The target is a C-type cytochrome from a Chloroflexota bacterium.

Target sequence: MLSATAKWGFALILVLLLTGCADWSEFSRRVENPYPGDVAVVARGNTLYVAQGCAVCHGEKGAGNGPEAARLPVPPPDFTNRERMITRSDPDLFWAIVRGRERGQMPAYAEKLSENEIWDLVNYLRSLYQ

Starting nanobody, numbered sequentially along the chain: QVQLQESGGGLVQAGGSLRLSCAASEHTYKLLYSGWFRQAPGKEREFVAAILASGGGAYYADSVKGRFTISRDNAKRTQYLQMSSLKPEDTAVYYCAAEYLVTTGGRTEIKDYWGQGTQVTVSS

Backbone model:
Amino acid sequence: MLSATAKWGFALILVLLLTGCADWSEFSRRVENPYPGDVAVVARGNTLYVAQGCAVCHGEKGAGNGPEAARLPVPPPDFTNRERMITRSDPDLFWAIVRGRERGQMPAYAEKLSENEIWDLVNYLRSLYQ
Amino acid sequence: QVQLQESGGGLVQAGGSLRLSCAASEHTYKLLYSGWFRQAPGKEREFVAAILASGGGAYYADSVKGRFTISRDNAKRTQYLQMSSLKPEDTAVYYCAAEYLVTTGGRTEIKDYWGQGTQVTVSS
């Protein structure tokens, strides 16, 4: 039987673990696409998609069929699939580009691309299923 | 490792202003975003404001929107929280926080870092 002091020790450990992490969810939900669907933004996103080598995995037209796609442990998403893409929010796409996806071997772009350039990409990706 | 240090807290009358600073120690990690949280006695820690590493994309909790402004000076590795029109309800310990990409041995992880906190007290 554990003593009363041992029970209180376990409770303190659990409380510290629960309060130790930052909860960025309020911030992450509040980022907004500043120019949804803007033609110039989409055109810049296309240029970035090519320049950043996104097509190597995602394909030239974003169908998830790039030359390296079969080597990935998780298939790259098909941006031409409307039903899949409409279930993902603009912040979801934005943060995926910022942070990368380790399981899919997608690199982080936070230091390579500006905030506006990442939004340019998000708008371009949205154009691919239109 | 990154160490975050807040400064600029103190006692101020309601309606007054304070500017908090948070400086990061020298490091090689890639900053994603940084911000401020606060905790009043007996309450849970709550989000106040955040800003992207670029210095754009500033976002605020509804309770401070229009009164607080977050900004960054990346050359100094420092973020700021300009607090105006302060209310007694703003009384709390304010914590700087930041999230970084940390690469070690070819492995990249996302890690949070926190400052020690700075007290802000707003008297009526």

All structures and binding effects described here are computed, not measured.

## Step 1: Positions 33 and 112

Problem: In CDR1, Tyr33 packs against target Trp24, Phe27, Trp95 and Arg99, hydrogen-bonding to the last. In CDR3, Asp112 hydrogen-bonds to target Trp24 and the Ala22 backbone. What does Tyr33Met/Asp112Gly do?

Solution: The pair ranks better and becomes the template, the best design so far. Met33 keeps the three aromatic contacts but loses target Arg99, while Gly112 makes no steady contact. Flexible, nonpolar methionine may suit this aromatic patch, though neither change is tested alone.

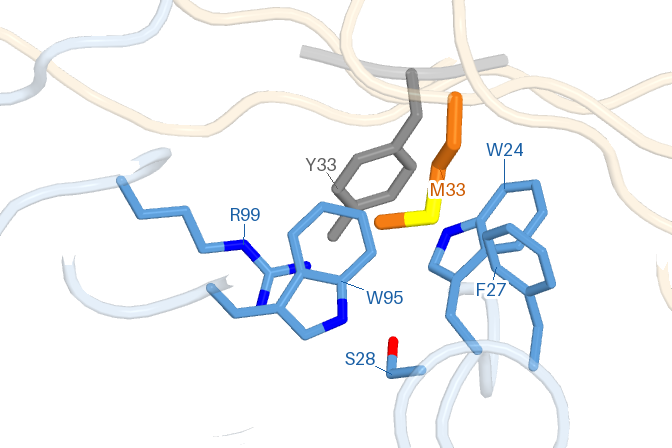
Tyr33Met beside target Trp24, Phe27, Trp95 and Arg99, with the old side chain gray, the new one orange and target residues blue. The close-ups each come from a single predicted structure, whose polar contacts are dashed; the description keeps to bonds found in a majority of the models.

## Step 2: Positions 57, 109 and 112

Problem: Gly57 in CDR2 only grazes target Phe27, and CDR3's Glu109 and Gly112 have no steady partners. How does Gly57Tyr/Glu109Ser/Gly112Asp fare?

Solution: It is predicted to bind better, and all three changes carry forward. Tyr57 lies against target Phe27, Arg30, Val31 and Glu32, hydrogen-bonding to the Arg30 backbone. The restored Asp112 regains its hydrogen bonds, while Ser109 makes no lasting contact. Either set of added contacts could account for the gain.

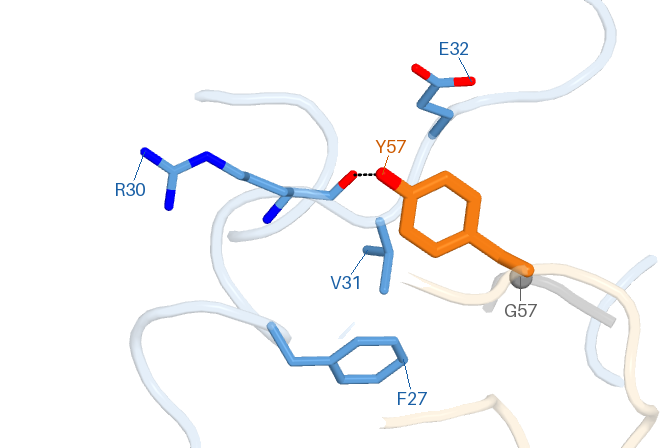
Gly57Tyr with target Phe27, Arg30, Val31 and Glu32.

## Step 3: Position 110

Problem: Ile110 in CDR3 rests on target Arg99. What follows from Ile110Pro?

Solution: The design ranks far worse. Pro110 loses that contact and the binding pose shifts. Proline restricts the backbone and lacks an amide hydrogen, so it probably distorts the loop.

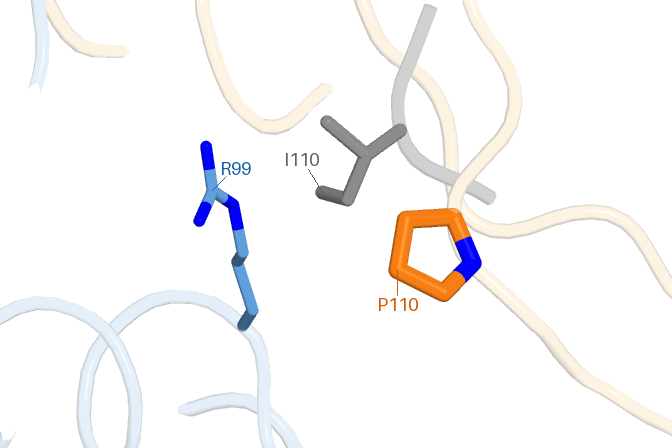
Ile110Pro with target Arg99.

## Step 4: Position 29

Problem: Tyr29 in CDR1 has no steady contact with the target. Does Tyr29Gly matter?

Solution: The ranking is about the same, and the template stays. Gly29 has no partner either, suggesting that this side chain contributes little.

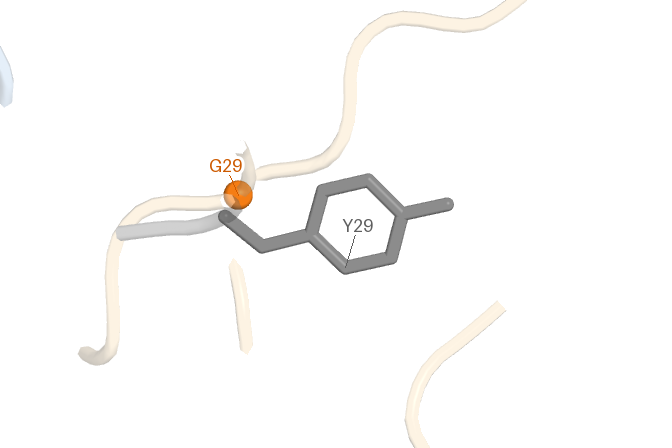
Tyr29Gly, with no target residue near enough to draw.

## Step 5: Position 57

Problem: Tyr57 spans target Phe27, Arg30, Val31 and Glu32. What happens with Tyr57Ser?

Solution: This variant is predicted to bind far worse. Ser57 gives up those contacts and hydrogen-bonds to target Glu115, while the backbones of binder Ala53 and Ser54 lose their bonds to that residue. The cost may lie in this rearrangement of CDR2 rather than simply in the missing ring.

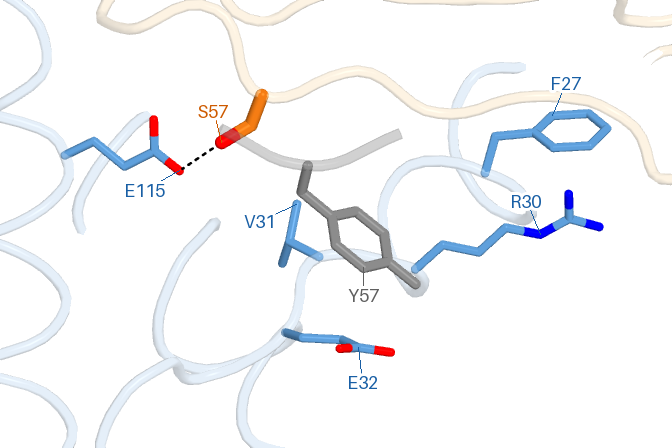
Tyr57Ser with target Phe27, Arg30, Val31, Glu32 and Glu115.

## Step 6: Positions 98 and 112

Problem: Ala98 in CDR3 brushes target Trp24, and Asp112 bonds to that tryptophan and the target Ala22 backbone. Where does Ala98Tyr/Asp112Gln rank?

Solution: It ranks far worse, with no reliable pose to inspect. Since position 112 has already accepted glycine, crowding by Tyr98 is a plausible cause, but glutamine cannot be cleared.

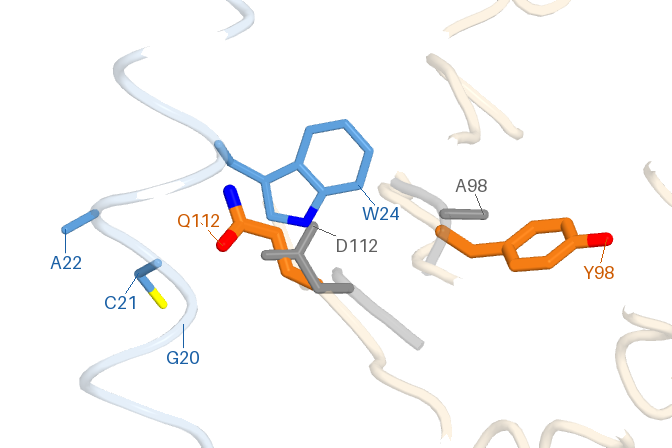
Ala98Tyr/Asp112Gln with target Gly20, Cys21, Ala22 and Trp24.

## Step 7: Positions 32, 54 and 99

Problem: Leu32 in CDR1 touches target Val98, and Ser54 in CDR2 hydrogen-bonds to target Glu115 through backbone and side chain. Glu99 in CDR3 packs against target Trp24 and forms a salt bridge with target Arg99. What comes of Leu32Ala/Ser54Asp/Glu99Ile?

Solution: Predicted binding is far worse, and no pose is trustworthy. Shrinking a nonpolar contact, placing an acid near an acid and removing a salt bridge could each contribute.

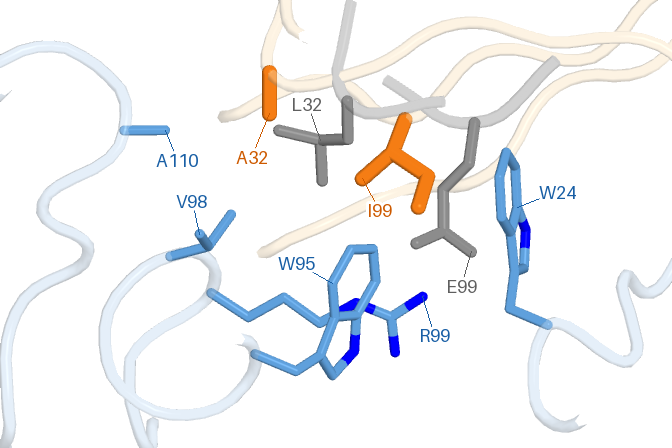
Leu32Ala/Glu99Ile with target Trp24, Trp95, Val98, Arg99 and Ala110.

## Step 8: Position 32

Problem: Leu32 makes a nonpolar contact with target Val98. How does Leu32Lys compare?

Solution: Lysine ranks far worse. It finds no steady partner, the pose moves, and binder Leu52 leaves target Phe27 and Val31. Leucine's shape and nonpolar character appear to help seat the binder.

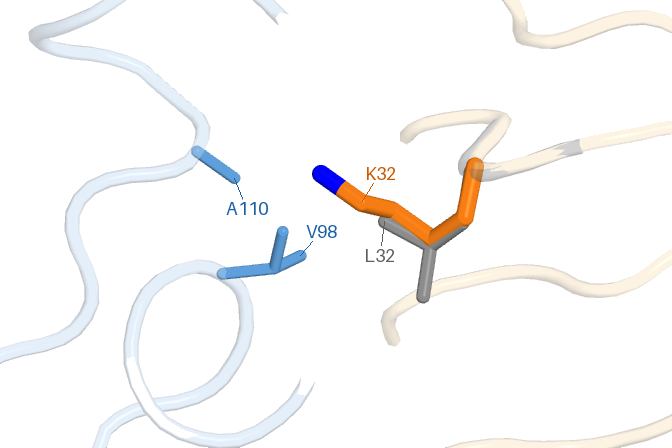
Leu32Lys with target Val98 and Ala110, the earlier binder superimposed.

## Step 9: Position 56

Problem: Gly56 in CDR2 has no lasting target contact. What is the effect of Gly56Ser?

Solution: The design is predicted to bind better and becomes the template. Ser56 hydrogen-bonds to target Glu115, joining binder Ala53 and Ser54. A small hydroxyl group likely gives the carboxylate another donor without crowding the loop.

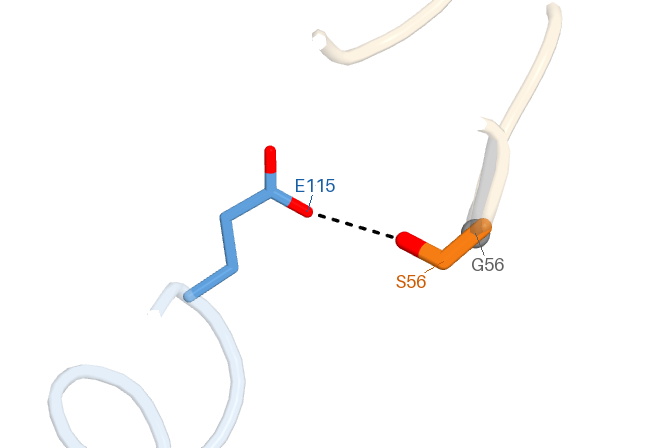
Gly56Ser with target Glu115.

## Step 10: Positions 52, 56 and 59

Problem: In CDR2, Leu52 contacts target Phe27, Val31, Trp95 and Glu115, and Ser56 bonds to that glutamate. Tyr59 lies on target Glu26, Phe27 and Arg30, hydrogen-bonding to the arginine. How does Leu52Asp/Ser56Phe/Tyr59His rank?

Solution: Far worse, and without a dependable pose. Asp52 would bring charge into a largely nonpolar patch and Phe56 lacks serine's hydroxyl, but the three effects cannot be separated.

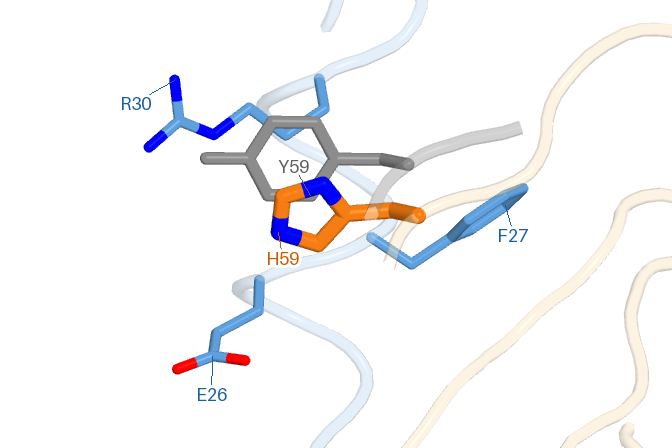
Tyr59His with target Glu26, Phe27 and Arg30.

## Step 11: Positions 54 and 107

Problem: Ser54 bonds twice to target Glu115, while Arg107 in CDR3 just reaches target Glu102. What does Ser54Tyr/Arg107Asn do?

Solution: The pair is predicted to bind far worse. Neither new residue holds a contact, the pose shifts, and binder Ala53 and Ser56 also release target Glu115. Tyrosine may not fit this compact network, although Asn107 could contribute.

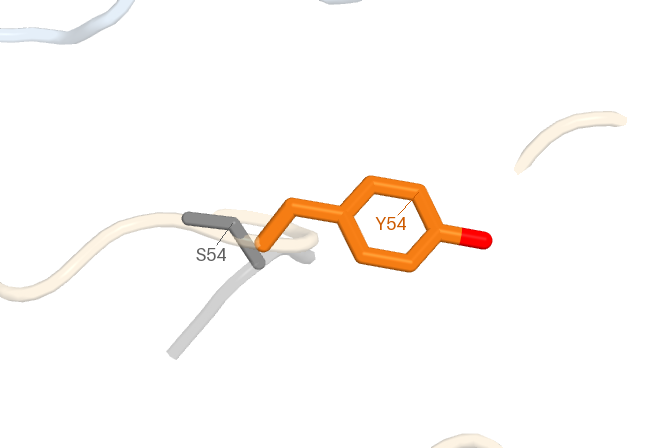
Ser54Tyr with the earlier binder superimposed and no target residue near enough to draw.

## Step 12: Positions 57 and 110

Problem: Tyr57 covers target Phe27, Arg30, Val31 and Glu32, and Ile110 leans on target Arg99. What results from Tyr57Gly/Ile110Thr?

Solution: The design ranks about level with the template, which is retained. Thr110 still contacts target Arg99, Gly57 only skims target Phe27, and binder Ser56 loses its hydrogen bond. The contacts do not explain why these losses cost so little, but the ring at 57 is apparently dispensable in this combination.

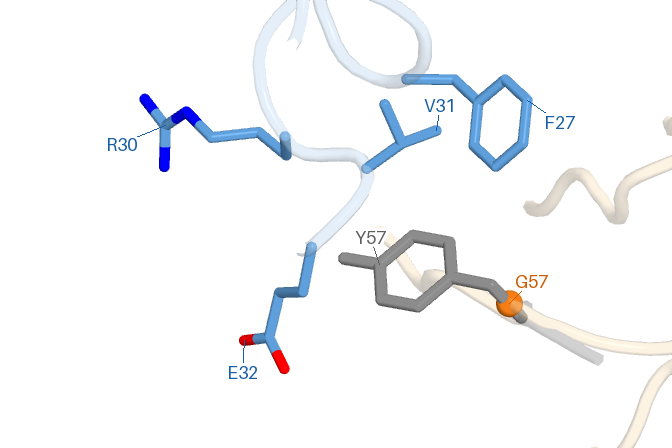
Tyr57Gly with target Phe27, Arg30, Val31 and Glu32.

## Step 13: Positions 32 and 54

Problem: Leu32 sits against target Val98, and Ser54 donates hydrogen bonds to target Glu115. How does Leu32Met/Ser54Asp perform?

Solution: It ranks far worse. Met32 contacts target Arg99 and Ala110 instead, Asp54 puts negative charge beside target Glu115, and binder Ala53 loses its bond there. Repulsion is a likely factor, possibly compounded by the altered packing at 32.

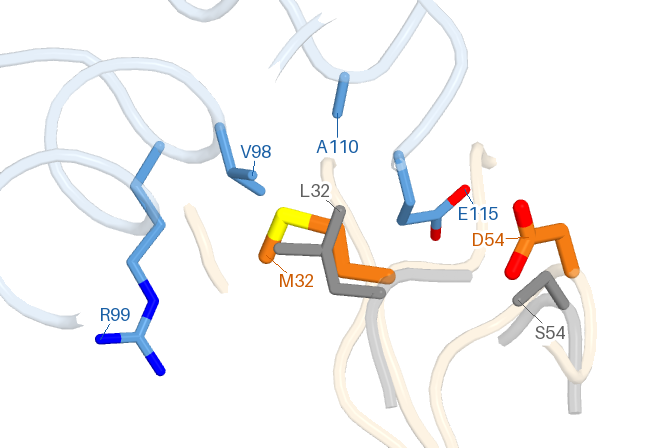
Leu32Met/Ser54Asp with target Val98, Arg99, Ala110 and Glu115.

## Step 14: Positions 30, 54 and 110

Problem: Lys30 in CDR1 touches target Ala110 and Glu111, Ser54 holds target Glu115, and Ile110 meets target Arg99. What about Lys30Arg/Ser54Thr/Ile110Met?

Solution: Although each change is conservative, the trio is predicted to bind far worse. Arg30 bonds to the target Ala110 backbone, and Met110 keeps its contact. Thr54 retains a side-chain bond to target Glu115, but the backbone bonds from binder positions 53 and 54 disappear. Threonine's extra methyl may disturb the loop, though it is not tested alone.

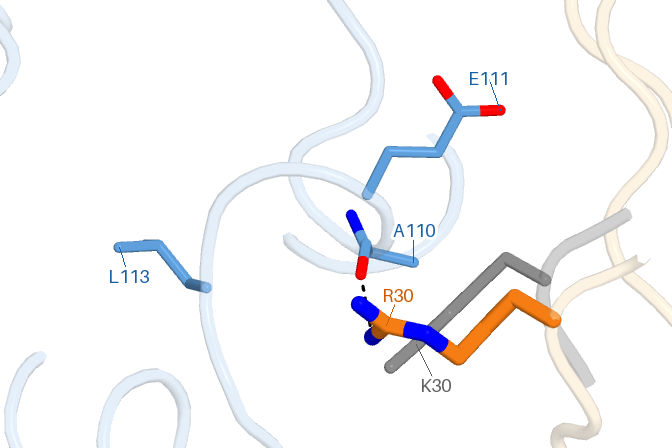
Lys30Arg with target Ala110, Glu111 and Leu113.

## Step 15: Positions 54 and 101

Problem: Ser54 bonds to target Glu115, and Leu101 in CDR3 packs against target Ala108 and Glu111. Where does Ser54Asn/Leu101Arg land?

Solution: The ranking is far worse. Asn54 turns to target Glu111 and the Leu113 backbone, while Arg101 bonds to the backbones of target Arg99 and Met106. Binder Leu32 and Leu52 lose target Val98 and Val31, respectively. The new hydrogen bonds seemingly fail to repay the contacts they displace.

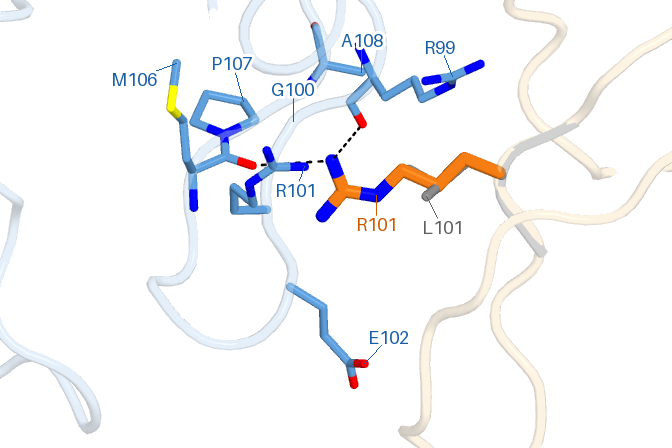
Leu101Arg with target Arg99, Glu102, Met106 and Ala108, the earlier binder superimposed.

## Step 16: Position 51

Problem: Ile51 in CDR2 makes only glancing contact with target Phe27. What does Ile51Thr bring?

Solution: Predicted binding is essentially unchanged, so the template stands. Thr51 is equally marginal to the interface, and its similar branched shape probably preserves the local structure.

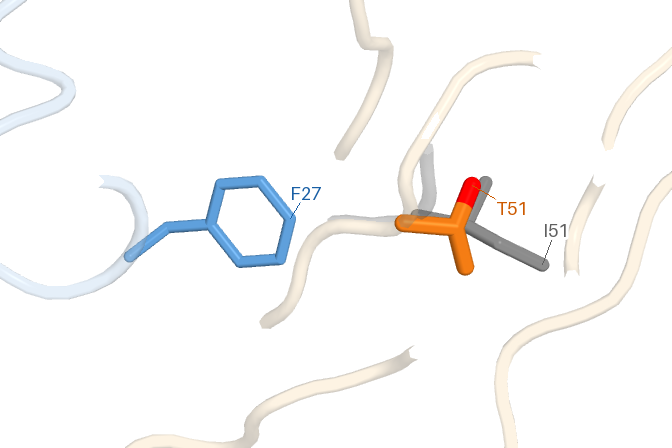
Ile51Thr with target Phe27.

## The resulting design

The best design comes from step 9 and carries Tyr33Met/Gly56Ser/Gly57Tyr/Glu109Ser. It ranks far better than the starting nanobody, and its interface is predicted with confidence.

Final sequence: QVQLQESGGGLVQAGGSLRLSCAASEHTYKLLMSGWFRQAPGKEREFVAAILASGSYAYYADSVKGRFTISRDNAKRTQYLQMSSLKPEDTAVYYCAAEYLVTTGGRTSIKDYWGQGTQVTVSS

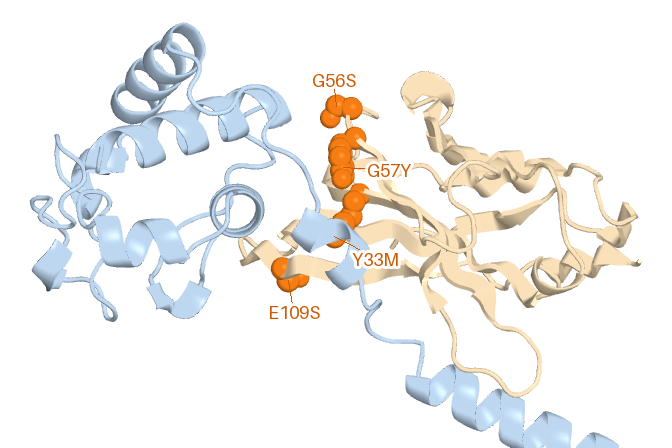
The final complex, with the target pale blue, the binder pale orange and the side chains that differ from the start as orange spheres.

## What this target wants

The predictions favor nonpolar and aromatic side chains over the target's Trp24, Phe27 and Trp95, supplied by binder Met33, Phe37, Phe47, Ala50, Leu52 and Tyr59. Binder Tyr57 extends this surface but is not always needed, and leucine is the preferred residue at 32, against target Val98.

At target Glu115, they favor small hydrogen-bond donors: the binder's Ala53 backbone, Ser54 and Ser56. Every replacement of Ser54 ranks far worse, though always alongside other changes. In CDR3, the best design keeps Glu99 paired with target Arg99, Ile110 against that same arginine, and Asp112 bonded to target Ala22 and Trp24.

The predictions argue against lysine at binder position 32, serine at 57 and proline at 110, and more tentatively against acid or added bulk near target Glu115. Binder positions 29 and 51 tolerate the changes tried.